Scientist: The target is an IrrE N-terminal-like domain-containing protein from Varibaculum: MIYPDWWEESPPSLESLTAWCEKHQVDLFMDVEMPGDWQGIYIDDLRAIYINRRTPASWLVPVLAHETFHAVARHDGHQAAPVEARIDEAVAQEIIDPEEYRFWETQYGWSTGGIASALNLPRWTVEAYRRKLAQTHPVTL

The starting binder is this nanobody: QVQLVESGGGLVQVGGSLRLSCVVSGSVPPDFNAGWYRQAPGKRREMVADILFGGALLYAGSVKGRFTISRDNAKKTSYLQMNNVKPEDTGVYYCRLPETDKYWGQGTQVTVSS

Co-folded model of the target and the binder:
């Protein structure tokens, strides 16, 4: 998987990701009316990232970070589920503080929605974080 | 060799309507991504509306509910219907295709007057 160069400058911020887009000549449009529950999209033909105007401000960093992976890889259209899942995991690793995650997990247990709400992050970030944890922990009874 | 010809610009009163057309000449797929962008004097070019390959429609928040993008694949033409225009809609309007990511047409001027 090709990583954007901001990956080495963890954690990303809206400022650093915006600067990344300018540096790599990727247009960024953030006040866009988009269909359904789309949060953001990258269109390679246009070298443009579009962020849904309804995306909460607190979700801008993970959503924009996700789209930069598509931009650096020059992905043309929707990617297969394993590719999308790997991007989500990479973003979640940079966005989610393990100590803060563990605190909220003790409060909400298995509630992905509860943890995501408490972290003020999209549900997919917590799902991806949990997938990564499951890959690195032995099975226990 | 792909060429873009924008048309339909002109003077329009605040609250009025105008329809822009972009005719594509050359060899392009009929359901390509198409978009409309605009530039006011001294400002950066901004996205107005896009129609994506799968038919999804994207709009700038500033034009939501007032502008409608459409595409006639058989005629290789995209349209921007501008309703309830405002002074801030004044500018040169450009259409864009994926194969011409560094090239814009000459544009069509839209001027909104009170």
């Amino acid at each position: 998987m090709i990583y954007p160069d901001w990956w080495e400058e963890s954690p990303p911020s809206l400022e650093s990701l915006t600067a990344w887009c300018e540096k790599h000549q990727v247009d960024l449009f953030m006040d866009v009316e988009m269909p359904g529950d789309w949060q953001g999209i990258y269109i390679d033909d246009l070298r443009a990232i579009y962020i849904n105007r309804r995306t909460p401000a607190s979700w801008l960093v993970p959503v924009l970070a996700h789209e930069t992976f598509h931009a650096v890889a020059r992905h043309d259209g929707h990617q297969a589920a394993p590719v999308e899942a790997r991007i989500d995991e990479a973003v979640a690793q940079e966005i989610i503080d393990p100590e803060e995650y563990r605190f909220w997990e003790t409060q909400y247990g298995w509630s992905t929605g509860g943890i995501a709400s408490a972290l003020n992050l999209p549900r997919w970030t917590v799902e991806a974080y949990r997938r990564k944890l499951a890959q690195t922990h032995p099975v226990t009874l | 060799q792909v060429q873009l010809v924008e048309s339909g610009g002109g003077l329009v009163q605040v609250g009025g309507s105008l329809r822009l057309s972009c005719v594509v000449s050359g060899s392009v797929p009929p359901d390509f991504n198409a978009g409309w962008y605009r530039q006011a004097p001294g400002k950066r070019r901004e996205m107005v509306a896009d129609i994506l390959f799968g038919g999804a429609l994207l709009y700038a928040g500033s034009v939501k509910g007032r502008f409608t993008i459409s595409r006639d694949n058989a005629k290789k033409t995209s349209y921007l219907q501008m309703n309830n225009v405002k002074p801030e809609d004044t500018g040169v309007y450009y259409c864009r295709l994926p194969e011409t990511d560094k090239y814009w047409g000459q544009g069509t001027q839209v001027t909104v007057s009170s």

Where is the site?

Colleague: Numbering each chain sequentially, it includes the target's Asp27, Phe29, Ile41, Ile43 and Tyr50 on strands, Glu22, Asp45 and Leu46 in helices, and loop residues including Asp31 to Pro35, Trp38 and Arg53. All structures and outcomes here are computed predictions, not binding measurements. The starting binder, our first baseline, has no reliable pose.

Scientist: Before I order R96G, does it hurt binding?

Colleague: Yes, predicted binding suffers. The edit strips a long, charged side chain from CDR3, but neither version docks convincingly, so I can't name a lost contact.

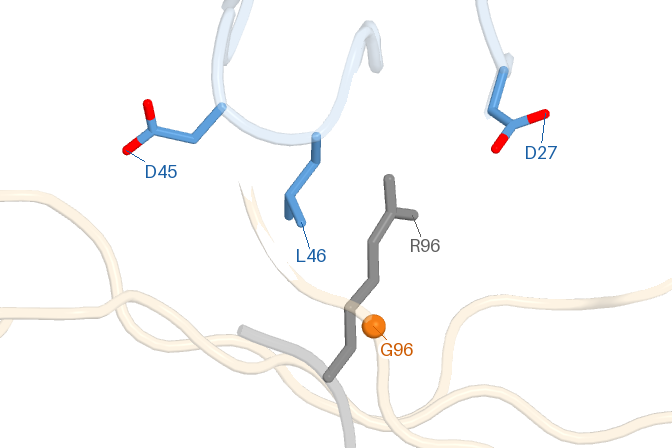
R96G near the target's Asp27, Asp45 and Leu46, with the old side chain gray, the new one orange and target residues blue. Only one of the repeated predictions is pictured each time, with dashes for its possible hydrogen bonds; the text follows the consensus of the predictions, so the two can differ.

Scientist: Does L57A loosen the binder's hold?

Colleague: No, the modelled hold is about the same. Shortening this CDR2 leucine leaves the pose unresolved, and the baseline stays.

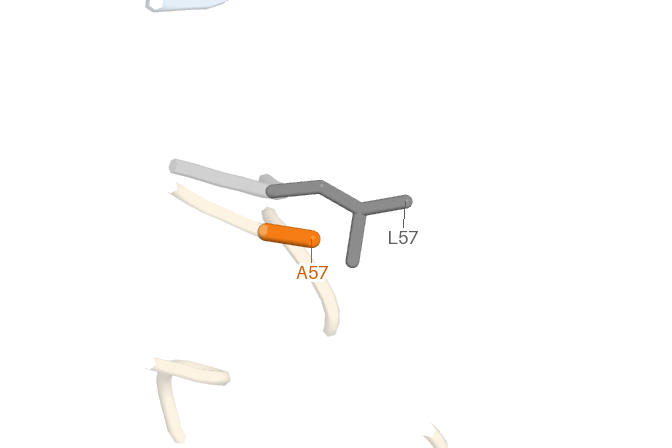
L57A, with no target residue close enough to draw.

Scientist: Would L52Y make the binder better?

Colleague: Probably not; it looks worse. This puts a larger aromatic side chain in CDR2, though without a trustworthy pose the cause is unclear.

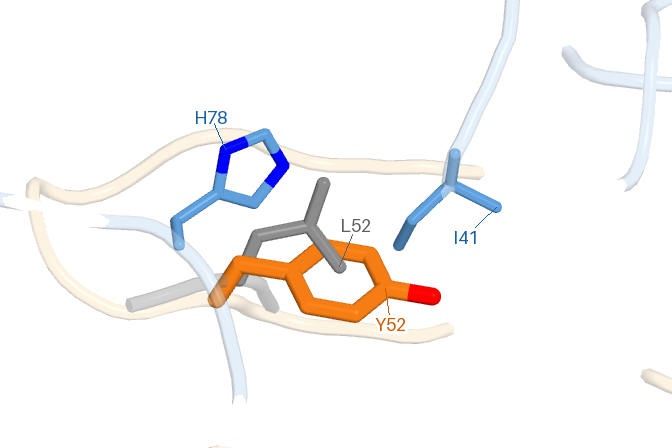
L52Y with the target's Ile41 and His78, the old binder laid onto the new pose.

Scientist: Does T100G make this a better binder?

Colleague: Yes, by prediction. A pose emerges, with the new CDR3 glycine brushing the target's Asp45. Removing threonine's branched side chain may let the loop bend or approach more closely. This mutant becomes the baseline.

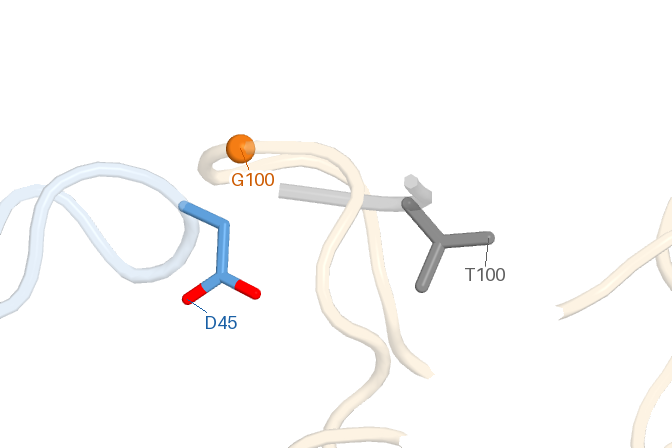
T100G with the target's Asp45, the old binder laid onto the new pose.

Scientist: Does D50I/L58S/Y59P hurt binding?

Colleague: Yes, predicted binding suffers badly, and the pose is lost. In the baseline's CDR2, Asp50 hydrogen-bonds to and rests against the target's Tyr50, Leu58 packs against Met34 and Tyr50, and Tyr59 pairs backbones with Glu33. Isoleucine's side chain can't hydrogen-bond, serine offers little hydrophobic surface, and proline lacks a backbone NH. Any of these could matter.

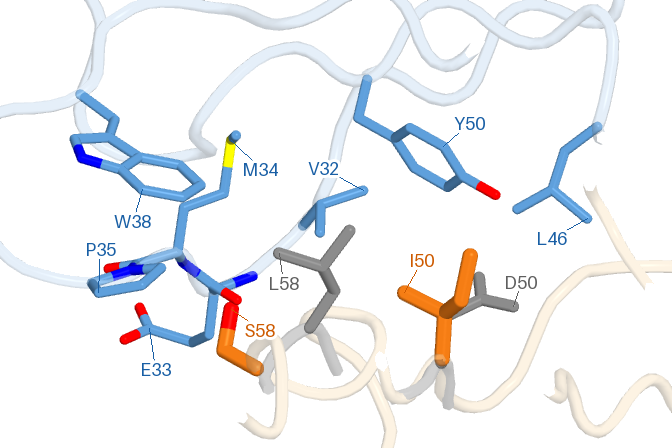
L58S and D50I with the target's Val32 to Pro35, Trp38, Leu46 and Tyr50, the mutant laid onto the earlier pose.

Scientist: Does L58Q/Y59M/G100S weaken the hold?

Colleague: Yes, the computed hold is reduced, again without a dependable pose. Polar glutamine replaces the leucine lying against the target's Met34 and Tyr50, methionine replaces the tyrosine paired with Glu33, and serine adds a side chain beside Asp45. I can't separate their effects.

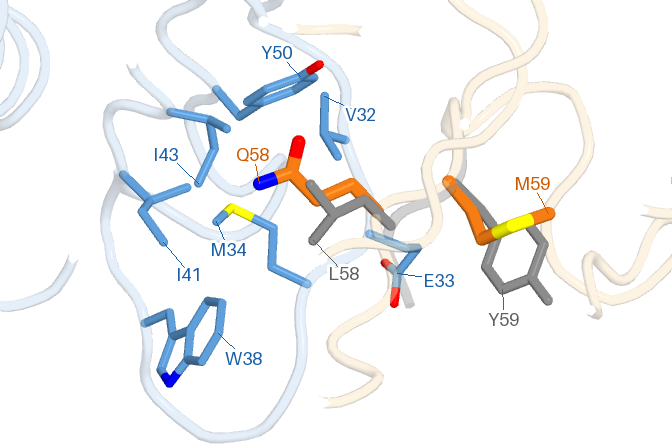
L58Q and Y59M with the target's Val32 to Met34, Trp38, Ile41, Ile43 and Tyr50, the mutant laid onto the earlier pose.

Scientist: Would A34I improve the binder?

Colleague: Probably not; it looks worse, and the pose becomes uncertain. Ala34 in CDR1 has no persistent target contact, so perhaps isoleucine crowds the nanobody's own interior.

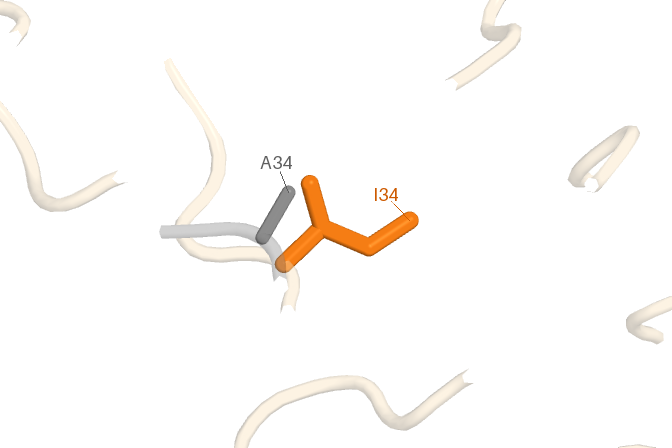
A34I, with no target residue close enough to draw.

Scientist: Does F53P/P98G/D101G give a better binder?

Colleague: Yes, it's predicted to, and all three edits enter the baseline. In CDR2, Pro53 grazes the target's Ile43, where phenylalanine made no steady contact. In CDR3, Gly98 lightly touches Asp45 and Leu46, whereas proline packed against Asp45. Position 101 has no steady contact either way, and the binder's Asn33 stops packing on Asp45. A more flexible, less acidic CDR3 may suit that aspartate, but no single edit can take the credit.

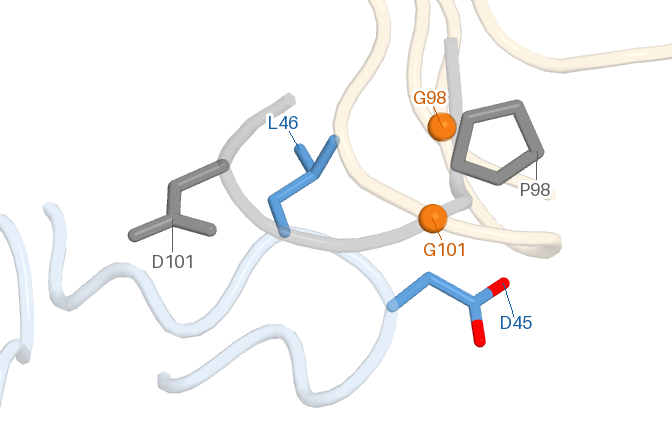
P98G and D101G with the target's Asp45 and Leu46.

Scientist: Before I order D50Y, does it hurt binding?

Colleague: Yes, in the model. The binder's Asp50 hydrogen-bonded to the target's Tyr50; the new ring lies against Ile43 and Leu46 instead, and the pose shifts. The binder's Tyr37 gains Leu46 and its Leu52 gains Trp38 and Ile41, but Tyr37 and Met47 lose their packing on Phe29, as does Leu58 on Tyr50. The new contacts apparently don't repay those losses.

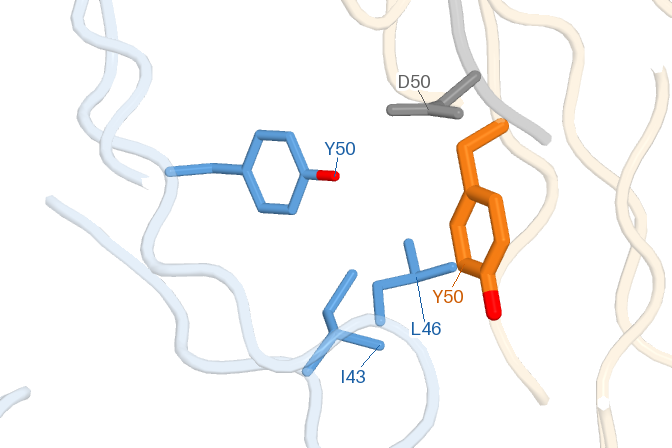
D50Y with the target's Ile43, Leu46 and Tyr50.

Scientist: Does Y59D reduce the hold?

Colleague: Yes, the predicted hold weakens. The backbone bond to the target's Glu33 survives, though the binder's Asp50 no longer packs against the target's Tyr50. A negative charge near Glu33 may be unwelcome, or the tyrosine ring may support CDR2.

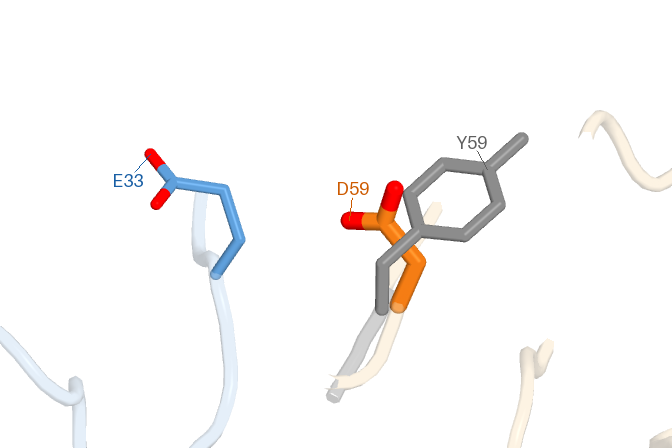
Y59D with the target's Glu33.

Scientist: Would N33L make the binder better?

Colleague: Probably, yes. Asn33 in CDR1 only skimmed the target's Asp45 and Leu46, while leucine packs against Leu46. That hydrophobic match seems to outweigh the packing lost between the binder's Met47 and Val32, and between its Asp50 and Tyr50. Leu33 joins the baseline.

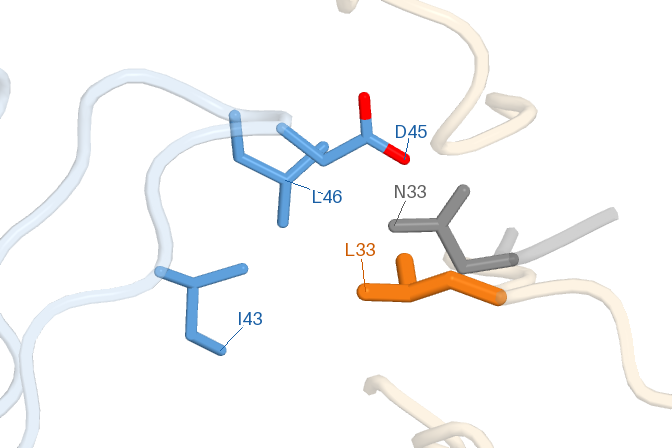
N33L with the target's Ile43, Asp45 and Leu46.

Scientist: Does F32Y make this a better binder?

Colleague: No, the prediction is essentially unchanged. Neither ring at this CDR1 position keeps contact with the target, so the baseline retains phenylalanine.

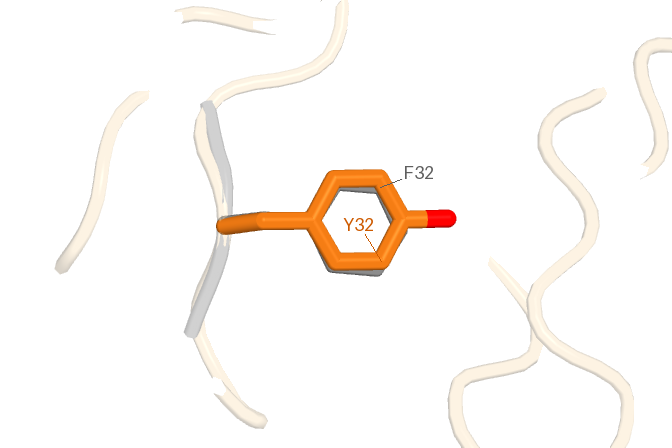
F32Y, with no target residue close enough to draw.

Scientist: Does K102T hurt binding?

Colleague: No, it's predicted to help. The CDR3 lysine had no steady contact, while threonine just reaches the target's Asp45 and Leu46. The binder's Ala56 gains packing on Trp38, although its Gly101 loses a backbone-to-backbone bond with Asp45. The shorter side chain may let the loop settle better. This is the new baseline.

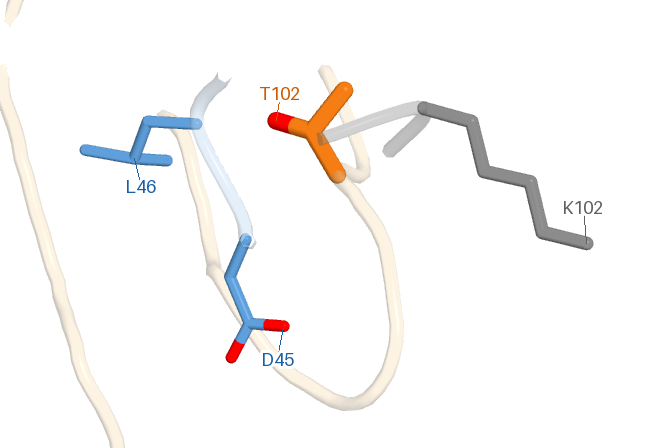
K102T with the target's Asp45 and Leu46.

Scientist: Does G55D/A56V/E99D loosen the hold?

Colleague: Yes, the modelled hold drops sharply. In CDR2, position 55 still has no steady contact, and Val56 touches the target's Pro35 as well as the Trp38 that alanine reached. In CDR3, Asp99 loses glutamate's faint contact with Asp45. The binder's Met47 and Leu58 gain Val32, but its Leu52 loses Trp38. Valine might displace Leu52, or losing glycine might strain the turn; neither is tested alone.

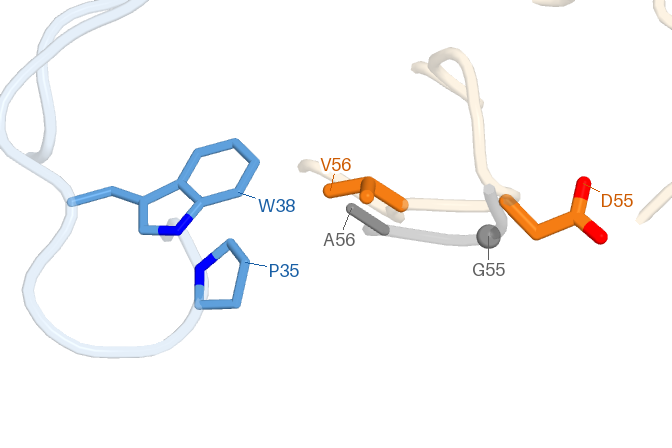
A56V and G55D with the target's Pro35 and Trp38.

Scientist: Would L52I be an improvement?

Colleague: Probably not; it looks worse. Both side chains pack against the target's Trp38 and Ile43, and the binder's Met47 even gains Val32, so the contacts don't explain it. With tyrosine also faring worse, leucine's particular shape may matter.

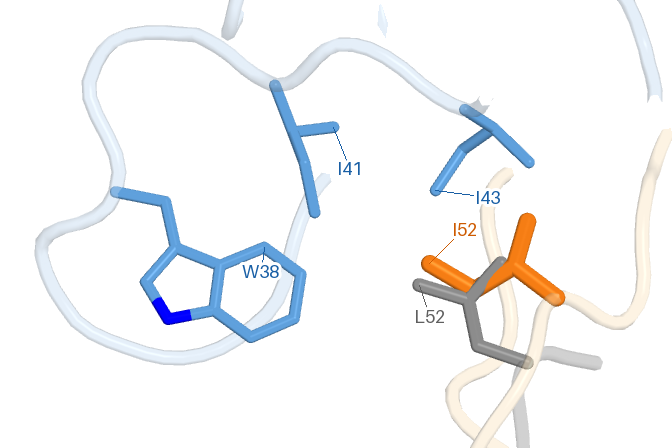
L52I with the target's Trp38, Ile41 and Ile43.

Scientist: Does L33R make this a better binder?

Colleague: No, a much worse one, by prediction. Arginine trades packing on the target's Leu46 for a salt bridge with Asp45. The binder's Thr102 gains a hydrogen bond to Asp45's backbone, but its Gly100 loses its backbone bond to that residue. Since leucine also beats asparagine here, hydrophobic packing seems worth more than a polar partner.

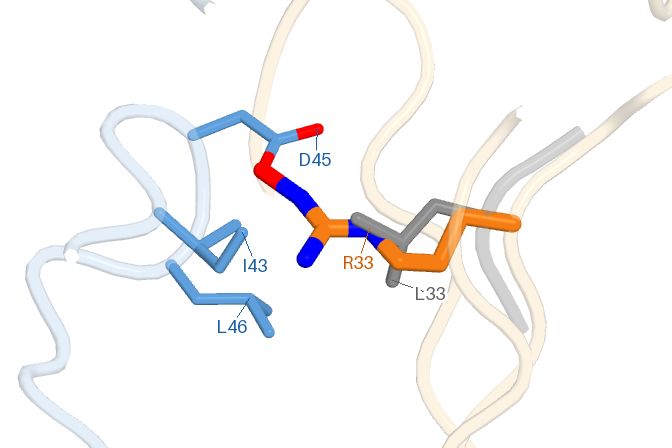
L33R with the target's Ile43, Asp45 and Leu46.

Scientist: Before I order G98R, does it hurt binding?

Colleague: Yes, computed binding suffers heavily. Glycine lightly touched the target's Asp45 and Leu46; arginine presses against Asp45. Elsewhere, the binder's Arg44 gains a salt bridge with Asp27, Met47 packs on Val32, and Gly61 bonds to Arg53. But Leu33 loses its packing on Leu46, Asp50 its bond to Tyr50, and Gly100 its bond to Asp45. The bulk probably pushes these apart.

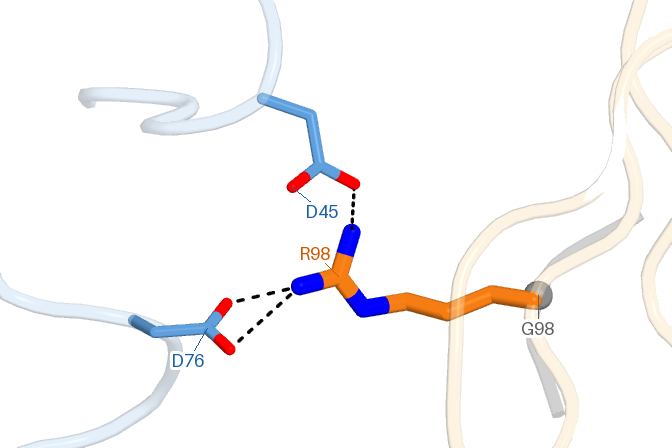
G98R with the target's Asp45 and Asp76, the old binder laid onto the new pose.

Scientist: On the present baseline, does F32Y reduce the hold?

Colleague: No, the predicted hold is about the same. Position 32 still makes no lasting target contact. The binder's Asp50 regains packing on the target's Tyr50 without evident benefit, and the baseline stands.

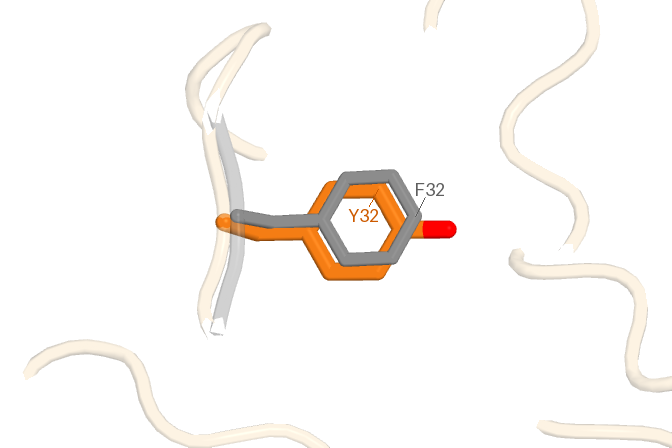
F32Y, with no target residue near enough to show.

Scientist: Which design is best overall?

Colleague: The one carrying N33L/F53P/P98G/T100G/D101G/K102T. It's predicted to be far better than the start, with moderate confidence in its interface: QVQLVESGGGLVQVGGSLRLSCVVSGSVPPDFLAGWYRQAPGKRREMVADILPGGALLYAGSVKGRFTISRDNAKKTSYLQMNNVKPEDTGVYYCRLGEGGTYWGQGTQVTVSS

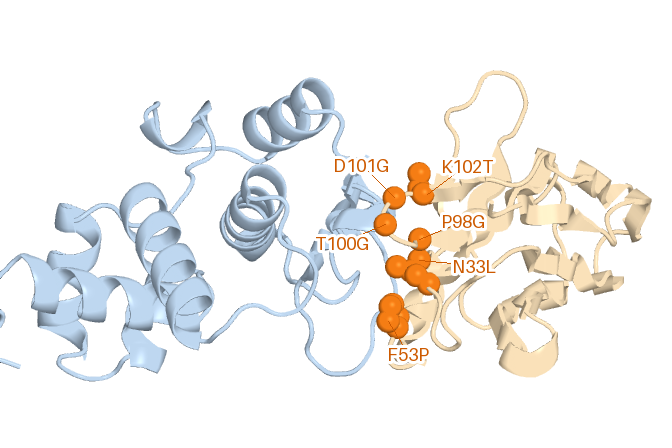
The final complex, with the target pale blue, the binder pale orange and side chains that differ from the start as orange spheres.

Scientist: So what does this target want from a binder?

Colleague: The predictions favor hydrophobic side chains of the right shape: the binder's Leu33 against the target's Leu46, Leu52 against Trp38 and Ile43, Ala56 against Trp38, and Leu58 against Met34 and Tyr50. The binder's Asp50 and framework Tyr37 hydrogen-bond to that same Tyr50, while Tyr37 and Met47 cover Phe29.

Around the target's Asp45 and Leu46, they favor small CDR3 residues: Gly98, Thr102, and Gly100 and Gly101, whose backbones hydrogen-bond to Asp45. Arg96 packs against Leu46 and bonds to its backbone. Elsewhere, the binder's Tyr59 and Gly61 pair backbones with Glu33 and Asp31, Lys64 rests on Glu33, and Arg44 forms a salt bridge with Glu22, though most of those positions are untested.

They disfavor arginine at binder positions 33 and 98 despite the nearby aspartate, extra bulk at 34 or 50, aspartate at 59, and replacing Leu52 or Arg96. In these models, a new contact seldom pays when it displaces the existing packing and hydrogen bonds.